A tryptophan lying on a β-strand, flanked by other nonpolar side chains, is the most distinctive feature of this site. A tryptophan offers a broad, mostly nonpolar face, and a binder has to decide what to lay against it. The target is the Nudix hydrolase domain of RNA pyrophosphohydrolase from Polaromonas naphthalenivorans, a member of an enzyme family that trims pyrophosphate from the 5' end of RNA.

Target sequence: GFRPNVGIILLNQRSQVFWGKRIRTHSWQFPQGGIDRGENPEQAMFRELHEEVGLHPQHVQVLARTRDWLRYEVPDRFIRRDARGHYKGQKQIWFLLQLVGHDWDLNLRATNHPEFDAWRWNDYWVPLDVVVEFKRGVYEMALT

The binder is a small helical protein of 88 residues.

Starting binder sequence: NDEDERERLRRRYREILEIRIRAKGFSDDDQIELLILIDLILNVIFSGGGVDPEEVVREIQRILESSDDPNEIFRELLALALELVRNR

Predicted structure:
């Protein structure tokens, strides 16, 4: 099967994109995470938004989401086979959000298990260096 | 009904655009990134009125043809998505 996940592209009012730096890596990523048992994708998205960025539903407007599951298989070298190693890859739903709150509403330490230790706005998703780090994050999601 | 016809058209454009992206020969990761934006754009244009989907799909195809750098294509597709959201 495929592990269900959600991803978030978070914009501010200046069309800049949120990036978080993962604590255990030098990787900058969009917020993302697995869908828990019993959640629909929107519920998972808001839970991940709070856990990783500290924002609540009143701080954002949902502009769009993907309609279909985006499935991909992970290369064998990234698949953990010693625990729950039944997944061939991930399936993903992505949300485009706009911050309607303020930068001071962001809180990377909203829970006891922060995912990011730094964040920034970027004018575009893509300076080339940042693209490389996004790709690493996608592979790491498939391992969890 | 009209909703079923719109969904069928959305899926048809999604298939056409996916074939075009895969024909570019990008890595699997780059293809996934571009498909995320394609799905977001299609959701925006098929969830509202007033925008001709064929016109937007032609602009997507122009963007895909404009570069062999998937990062530049991503940037332009994101800009298109933002323009469409602002004009709703």
């Amino acid at each position: 099967g495929f592990r269900p996940n959600v991803g978030i592209i978070l914009l501010n009012q200046r069309s800049q994109v949120f990036w978080g730096k993962r604590i255990r890596t030098h990787s900058w990523q969009f917020p993302q995470g697995g869908i828990d048992r019993g959640e629909n994708p929107e519920q998972a998205m808001f839970r991940e938004l709070h856990e990783e960025v500290g924002l609540h539903p009143q701080h954002v407007q949902v502009l769009a989401r993907t309609r279909d599951w985006l499935r991909y298989e992970v290369p064998d070298r990234f698949i953990r086979r010693d625990a729950r190693g039944h997944y061939k890859g991930q399936k993903q739903i992505w949300f485009l959000l706009q911050l309607v709150g303020h930068d001071w509403d962001l809180n990377l330490r909203a829970t006891n298990h922060p995912e990011f230790d730094a964040w920034r706005w970027n004018d575009y998703w893509v300076p080339l260096d940042v693209v490389v780090e996004f790709k690493r994050g996608v592979y790491e999601m498939a391992l969890t | 009904n009209d909703e079923d016809e719109r969904e069928r058209l959305r899926r048809r454009y999604r298939e056409i655009l996916e074939i075009r992206i895969r024909a570019k020969g990008f890595s699997d990761d780059d293809q996934i990134e571009l498909l995320i934006l394609i799905d977001l754009i299609l959701n925006v244009i098929f969830s509202g009125g007033g925008v001709d989907p064929e016109e937007v799909v032609r602009e997507i195809q122009r963007i895909l043809e404009s570069s062999d750098d998937p990062n530049e294509i991503f940037r332009e597709l994101l800009a298109l998505a933002l323009e469409l959201v602002r004009n709703r």

The tryptophan is W94. Around it on the target lie the strand residues I9, L11, L63, L70 and L96, and the loop residues F30, Y124 and W125. At one edge the character changes: T66 is polar, R67 is positive and D68 is negative. In the starting design, helix 1 of the binder faces R67 and D68, helix 2 crosses the middle of the site, and helix 4 runs along L11, L63 and the Y124 loop.

Structures and binding effects alike are computed: they come from a structure prediction model's scoring of the interface, and nothing here is measured. Each design below changes the parent, meaning the best-ranked design so far, and replaces it only if it ranks higher.

What happens when four mutations arrive together: E to D at position 33, L to Y at position 40, F to L at position 74 and V to I at position 85? In the parent, the binder's E33 lies against the target's F134, L40 covers A64, R65 and T66, and V85 meets L63. F74 has no steady partner on the target.

Prediction: this design is predicted to bind far worse, and the parent stays. The model no longer places the binder with confidence, so there are no new contacts to interpret. With four mutations at once, none can be singled out as the cause.

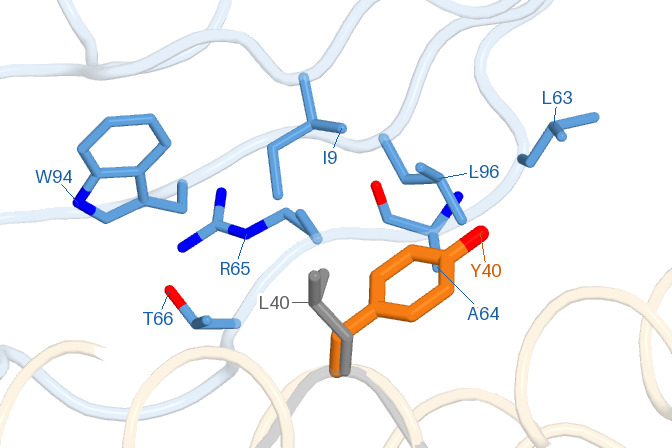
L to Y at position 40, laid onto the earlier design's pose, with the old side chain in gray, the new one in orange and target residues including A64, R65 and T66 in blue. Here and below, any dashes link polar atoms that lie close in one sampled model; the description keeps to bonds found in a majority of the models.

Can the binder carry a charge at position 37, with L to E? This helix 2 residue only grazes the target's I9.

Prediction: the mutation is predicted to impair binding severely, so the parent is unchanged. Again no reliable placement emerges. A likely reason is that a negative charge beside a nonpolar isoleucine finds nothing to pair with.

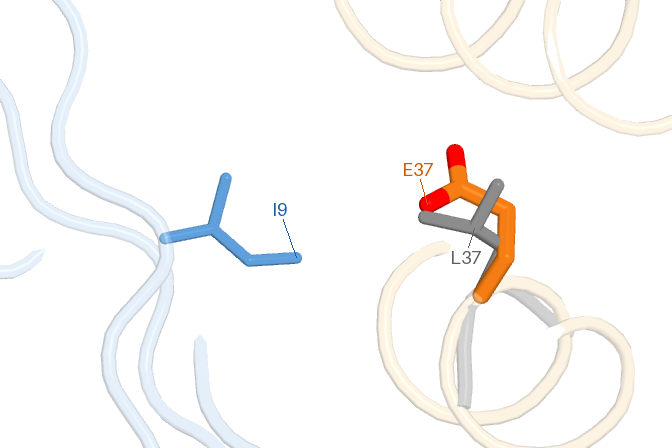
L to E at position 37, laid onto the earlier design's pose, near the target's I9.

How does the middle of helix 2 respond to a polar side chain, with I to Q at position 36? The parent's I36 rests on the target's L70 and W94.

Prediction: the design ranks far lower than the parent, which is kept. The binder's position becomes uncertain. Glutamine is similar in reach but polar, and it probably gives up the nonpolar contact that L70 and W94 offer.

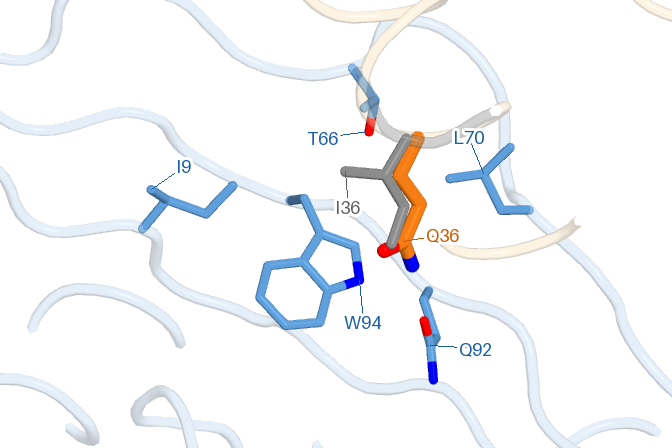
I to Q at position 36, laid onto the earlier design's pose, facing the target's L70 and W94.

Does a larger nonpolar side chain suit position 40, with L to F? The parent's L40 covers the target's A64, R65 and T66.

Prediction: binding is predicted to be far worse, and the parent is not replaced. The model has no dependable pose to offer. Since the side chain stays nonpolar, the trouble may be size and stiffness: an aromatic ring is bulkier than leucine and cannot flex.

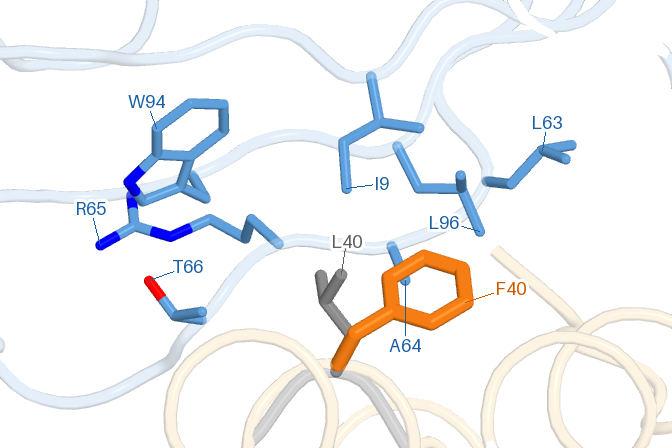
L to F at position 40, laid onto the earlier design's pose, near the target's A64, R65 and T66.

What if helix 2 loses a negative charge at position 39, with D to S? The parent's D39 sits against the target's T66.

Prediction: this design ranks higher than the parent and becomes the new parent. S39 still sits against T66. Elsewhere, the binder's E7 now also lies along R67, and R14 forms a salt bridge with D68. A small, neutral, polar side chain probably suits the polar T66 better than a charged one.

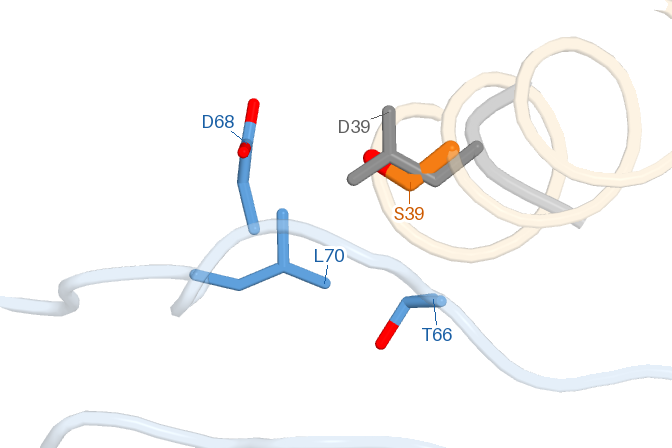
D to S at position 39, beside the target's T66, D68 and L70.

Is a slightly smaller side chain enough at position 36, with I to V? I36 still rests on the target's L70 and W94.

Prediction: the mutation is predicted to impair binding, though the pose survives, and the parent keeps I36. V36 touches the same two residues, while the binder's E7 no longer lies along R67. Valine is one carbon smaller than isoleucine, so it may simply cover less nonpolar surface.

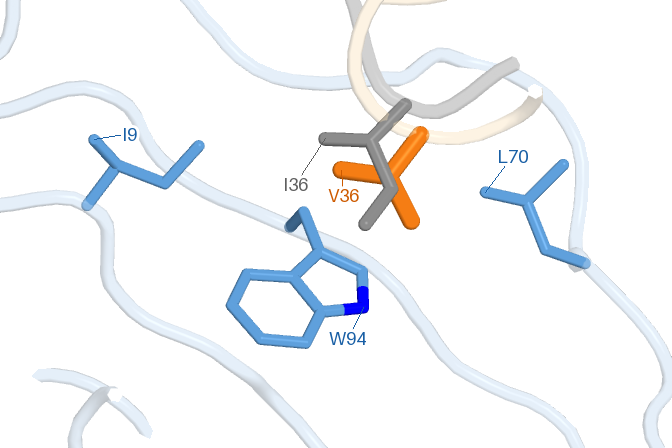
I to V at position 36, facing the target's I9, L70 and W94.

How do mutations spread over two helices combine: L to G at position 35, I to M at position 36, R to Y at position 75 and L to F at position 82? In the parent, L35 grazes the target's L70, I36 covers L70 and W94, R75 lies on Y124, and L82 meets L11.

Prediction: the design is predicted to bind far worse, and the parent holds its place. Confidence in the pose is lost. The mutations alter helix 2 and helix 4 together, so the result cannot be assigned to any one of them.

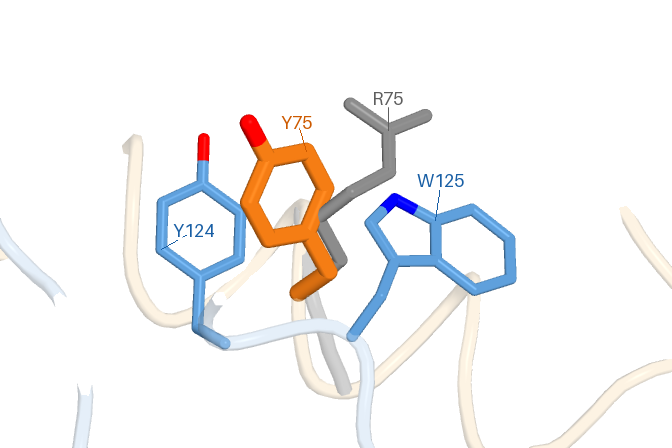
R to Y at position 75, laid onto the earlier design's pose, near the target's Y124 and W125.

How much does the charged edge matter? Here R becomes N at position 10, R becomes A at position 11, R becomes Q at position 14 and S becomes I at position 39. The parent's R10 and R14 both form salt bridges with the target's D68, R10 also lies against R67, R11 comes near D68, and S39 touches T66.

Prediction: the group ranks far lower, so none of it is carried forward. No trustworthy interface remains to describe. Three positive charges facing D68 disappear together, which may well contribute, but the change at position 39 comes with them and is not tested separately.

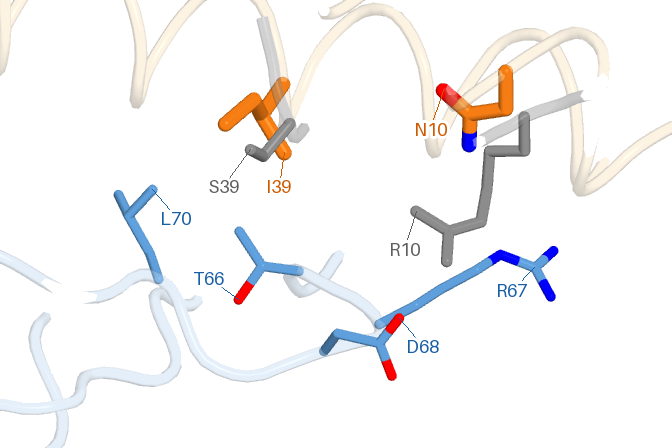
S to I at position 39 and R to N at position 10, near the target's T66, R67, D68 and L70.

Can helix 2 use an aromatic ring at position 32, with I to F? The parent's I32 lies against the target's Y72.

Prediction: the mutation is predicted to improve binding, and F32 joins the parent. The new ring touches L70 as well as Y72, although E7 gives up its packing along R67. The larger nonpolar surface of phenylalanine is the probable benefit.

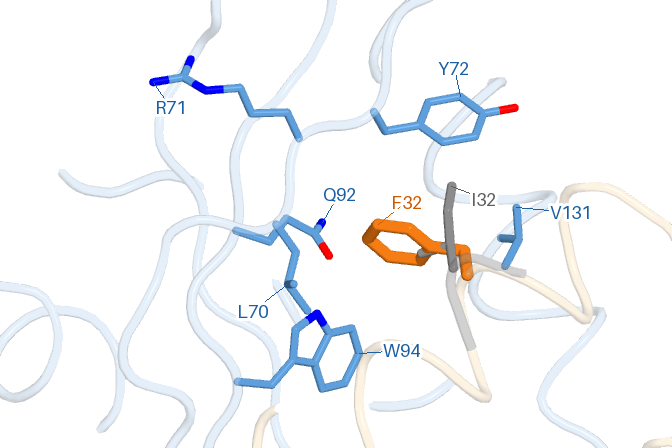
I to F at position 32, among the target's L70, Y72, Q92 and W94.

Would a longer, more flexible side chain do better at position 36, with I to M? I36 covers the target's L70 and W94.

Prediction: this design is predicted to bind far worse, and I36 stays in the parent. Yet M36 touches I9 as well as L70 and W94, and the binder's L82 gains Y124. The binder's F74, however, comes away from W125. The contacts at position 36 do not explain so large a drop.

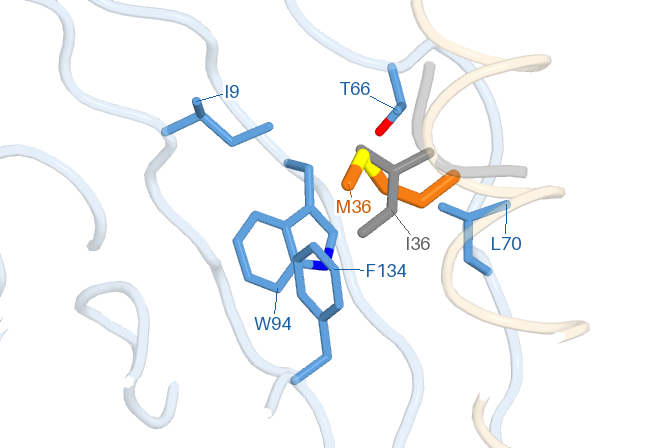
I to M at position 36, near the target's I9, L70 and W94.

What does the negative charge at position 7 contribute, tested by E to N? The parent's E7, on helix 1, forms a salt bridge with the target's R67, though it also sits near the like-charged D68.

Prediction: binding is predicted to be far worse, so E7 remains. The model cannot settle on a pose. Asparagine is polar but neutral, and the lost salt bridge with R67 is a plausible reason.

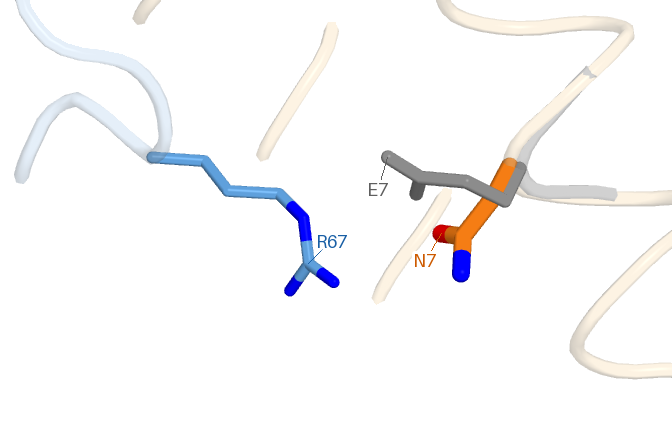
E to N at position 7, laid onto the earlier design's pose, near the target's R67.

What follows from R to K at position 11 together with A to V at position 81? Neither of the parent's residues has a steady contact with the target.

Prediction: the pair ranks higher, and both mutations enter the parent. K11 still has no steady contact, but V81 now meets the target's L96. The binder's F74 shifts from W125 to Y124. Valine's extra nonpolar surface may help, but the two mutations are not separated.

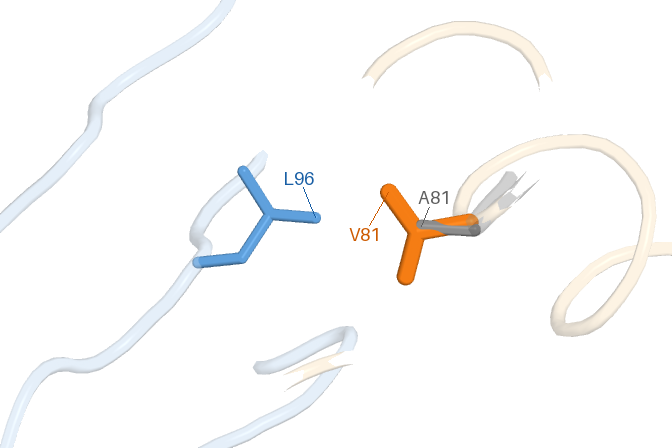
A to V at position 81, beside the target's L96.

Does position 86, near the end of helix 4, care which basic residue it holds, with R to H? In the parent, R86 has no steady contact with the target.

Prediction: the mutation is predicted to impair binding, and R86 stays. H86 has no steady contact either. The one recorded loss is elsewhere, where the binder's N71 no longer touches W125, and the contacts give no clear reason for the result.

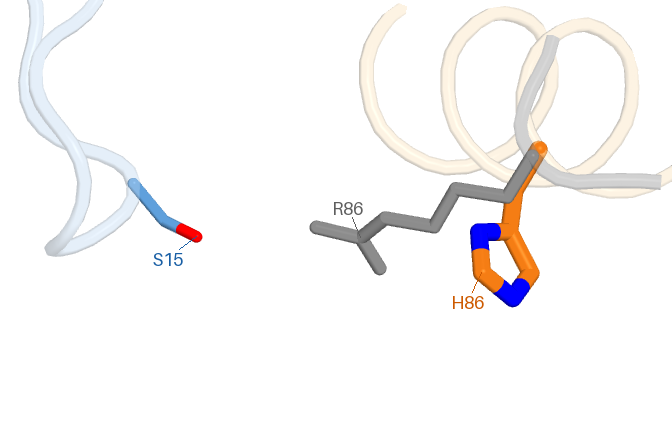
R to H at position 86, near the target's S15.

Is a polar side chain tolerable at position 35, with L to Q? The parent's L35 lies against the target's L70.

Prediction: this design ranks about level with the parent, so L35 is retained. Q35 only brushes L70, and N71 again loses W125. Perhaps this contact adds little to the predicted binding in the first place.

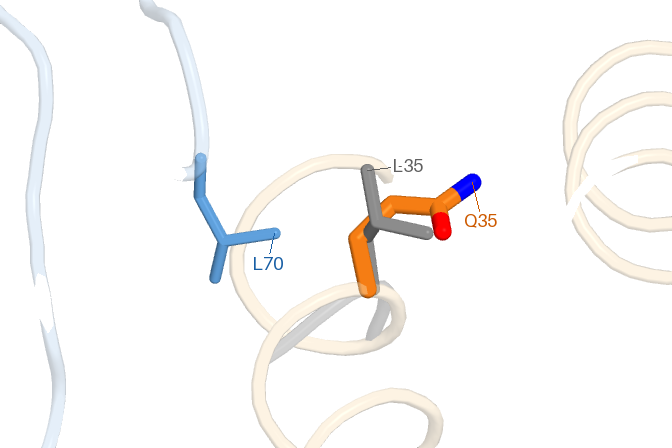
L to Q at position 35, beside the target's L70.

How does helix 2 fare with four mutations at once: E to M at position 33, I to V at position 36, L to M at position 40 and N to S at position 43? In the parent, E33 barely reaches the target's V131, I36 covers L70 and W94, and L40 covers A64, R65 and T66. The side chain of N43 hydrogen-bonds to the backbone of R65 and lies against R67.

Prediction: the group is predicted to bind better, and all four mutations pass into the parent. M33 now meets F30, W94 and W125, while M40 spans R65, T66, W94, F95 and L96. V36 keeps L70 and W94, S43 keeps the hydrogen bond to R65's backbone, and the binder's L78 gains L96. Two flexible, nonpolar methionines probably suit this aromatic surface, but no single mutation can claim the gain.

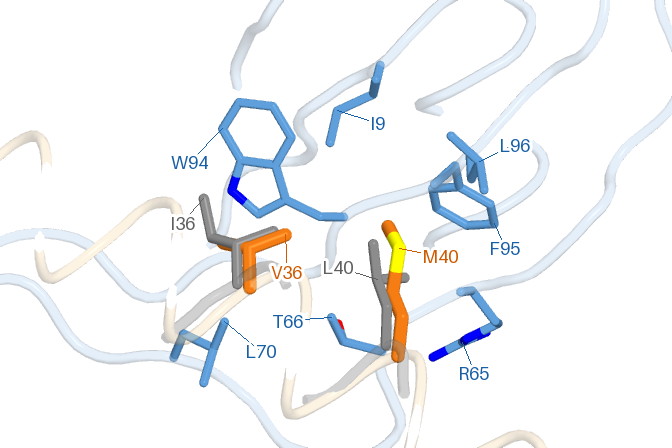
L to M at position 40 and I to V at position 36, among the target's R65, T66, L70, W94, F95 and L96.

What do E to H at position 7, L to F at position 35, V to F at position 36 and L to Q at position 78 do together? The parent's E7 pairs with the target's R67, L35 grazes L70, V36 covers L70 and W94, and L78 lies against L11 and L96.

Prediction: the design ranks far lower, and the parent is untouched. Its pose is too uncertain to read. The group disturbs both the charged edge and the nonpolar middle, so the blame cannot be divided.

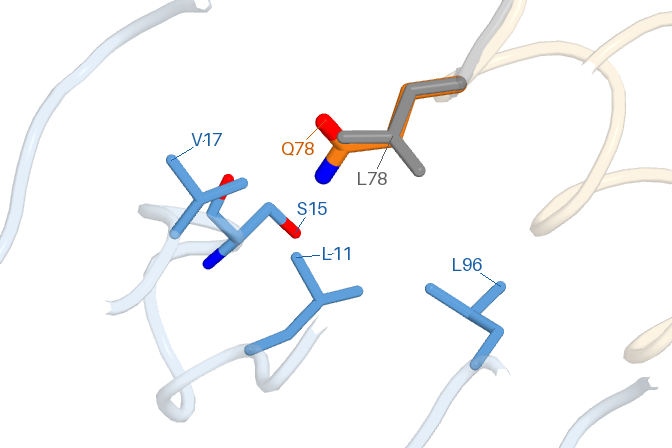
L to Q at position 78, laid onto the earlier design's pose, near the target's L11 and L96.

Does an aromatic ring fit at position 82, with L to F? The parent's L82, on helix 4, lies against the target's L11.

Prediction: the mutation is predicted to impair binding strongly, and L82 stays. F82 leaves L11 and touches L63 and Q98 instead. The bulkier ring probably does not fit where leucine does.

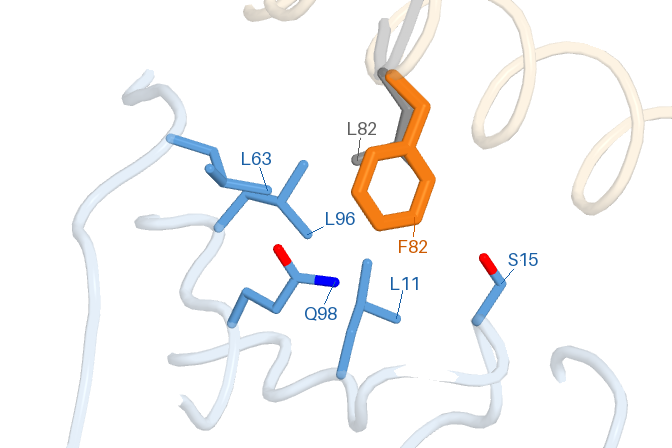
L to F at position 82, near the target's L11, L63 and Q98.

The best design overall is therefore the parent that came out of the four mutations on helix 2. It differs from the start by K11, F32, M33, V36, S39, M40, S43 and V81, and it is predicted to bind far better than the starting design.

Final binder sequence: NDEDERERLRKRYREILEIRIRAKGFSDDDQFMLLVLISMILSVIFSGGGVDPEEVVREIQRILESSDDPNEIFRELLALVLELVRNR

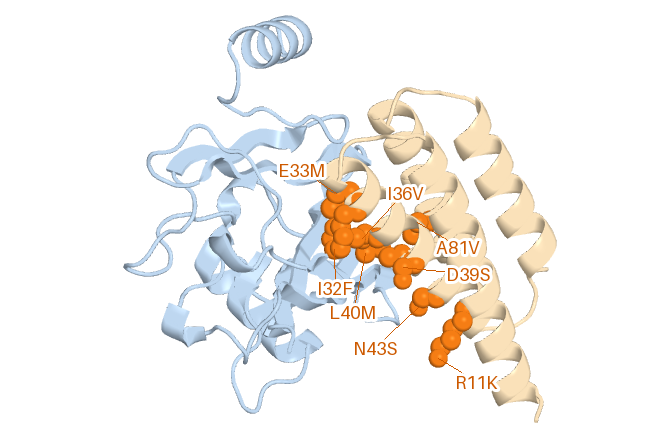
The whole final complex, with the target in pale blue, the binder in pale orange and the side chains that differ from the start shown as orange spheres.

What does this target want from a binder? Across the middle, the predictions favor nonpolar side chains on helix 2. Phenylalanine at position 32 ranks above isoleucine on its own and ends up against L70, Q92 and W94. Methionine at positions 33 and 40 reaches the W94 surface, though its support comes only from a group. Position 36 needs a branched nonpolar residue of moderate size: glutamine and methionine each rank far lower there, and valine ranks below isoleucine alone yet is accepted alongside the two methionines.

At the charged edge, the predictions favor glutamate at position 7 to pair with R67. They also favor keeping arginine at positions 10 and 14 to face D68, although those two are only ever changed together with others. Beside T66, small and neutral serine at position 39 outranks aspartate.

On helix 4, leucine at position 82 is preferred for L11. Valine at position 81 appears useful against L96, with the doubt that it arrives together with K11.

The predictions advise against a charge at position 37 and against aromatic rings at positions 40 and 82, even though one is welcome at position 32. What counts is whether the ring fits its particular spot. Position 35 looks more forgiving, since glutamine there changes little. Finally, more contacts do not guarantee a better rank: methionine at position 36 touches more of the target than isoleucine and is still predicted to bind far worse.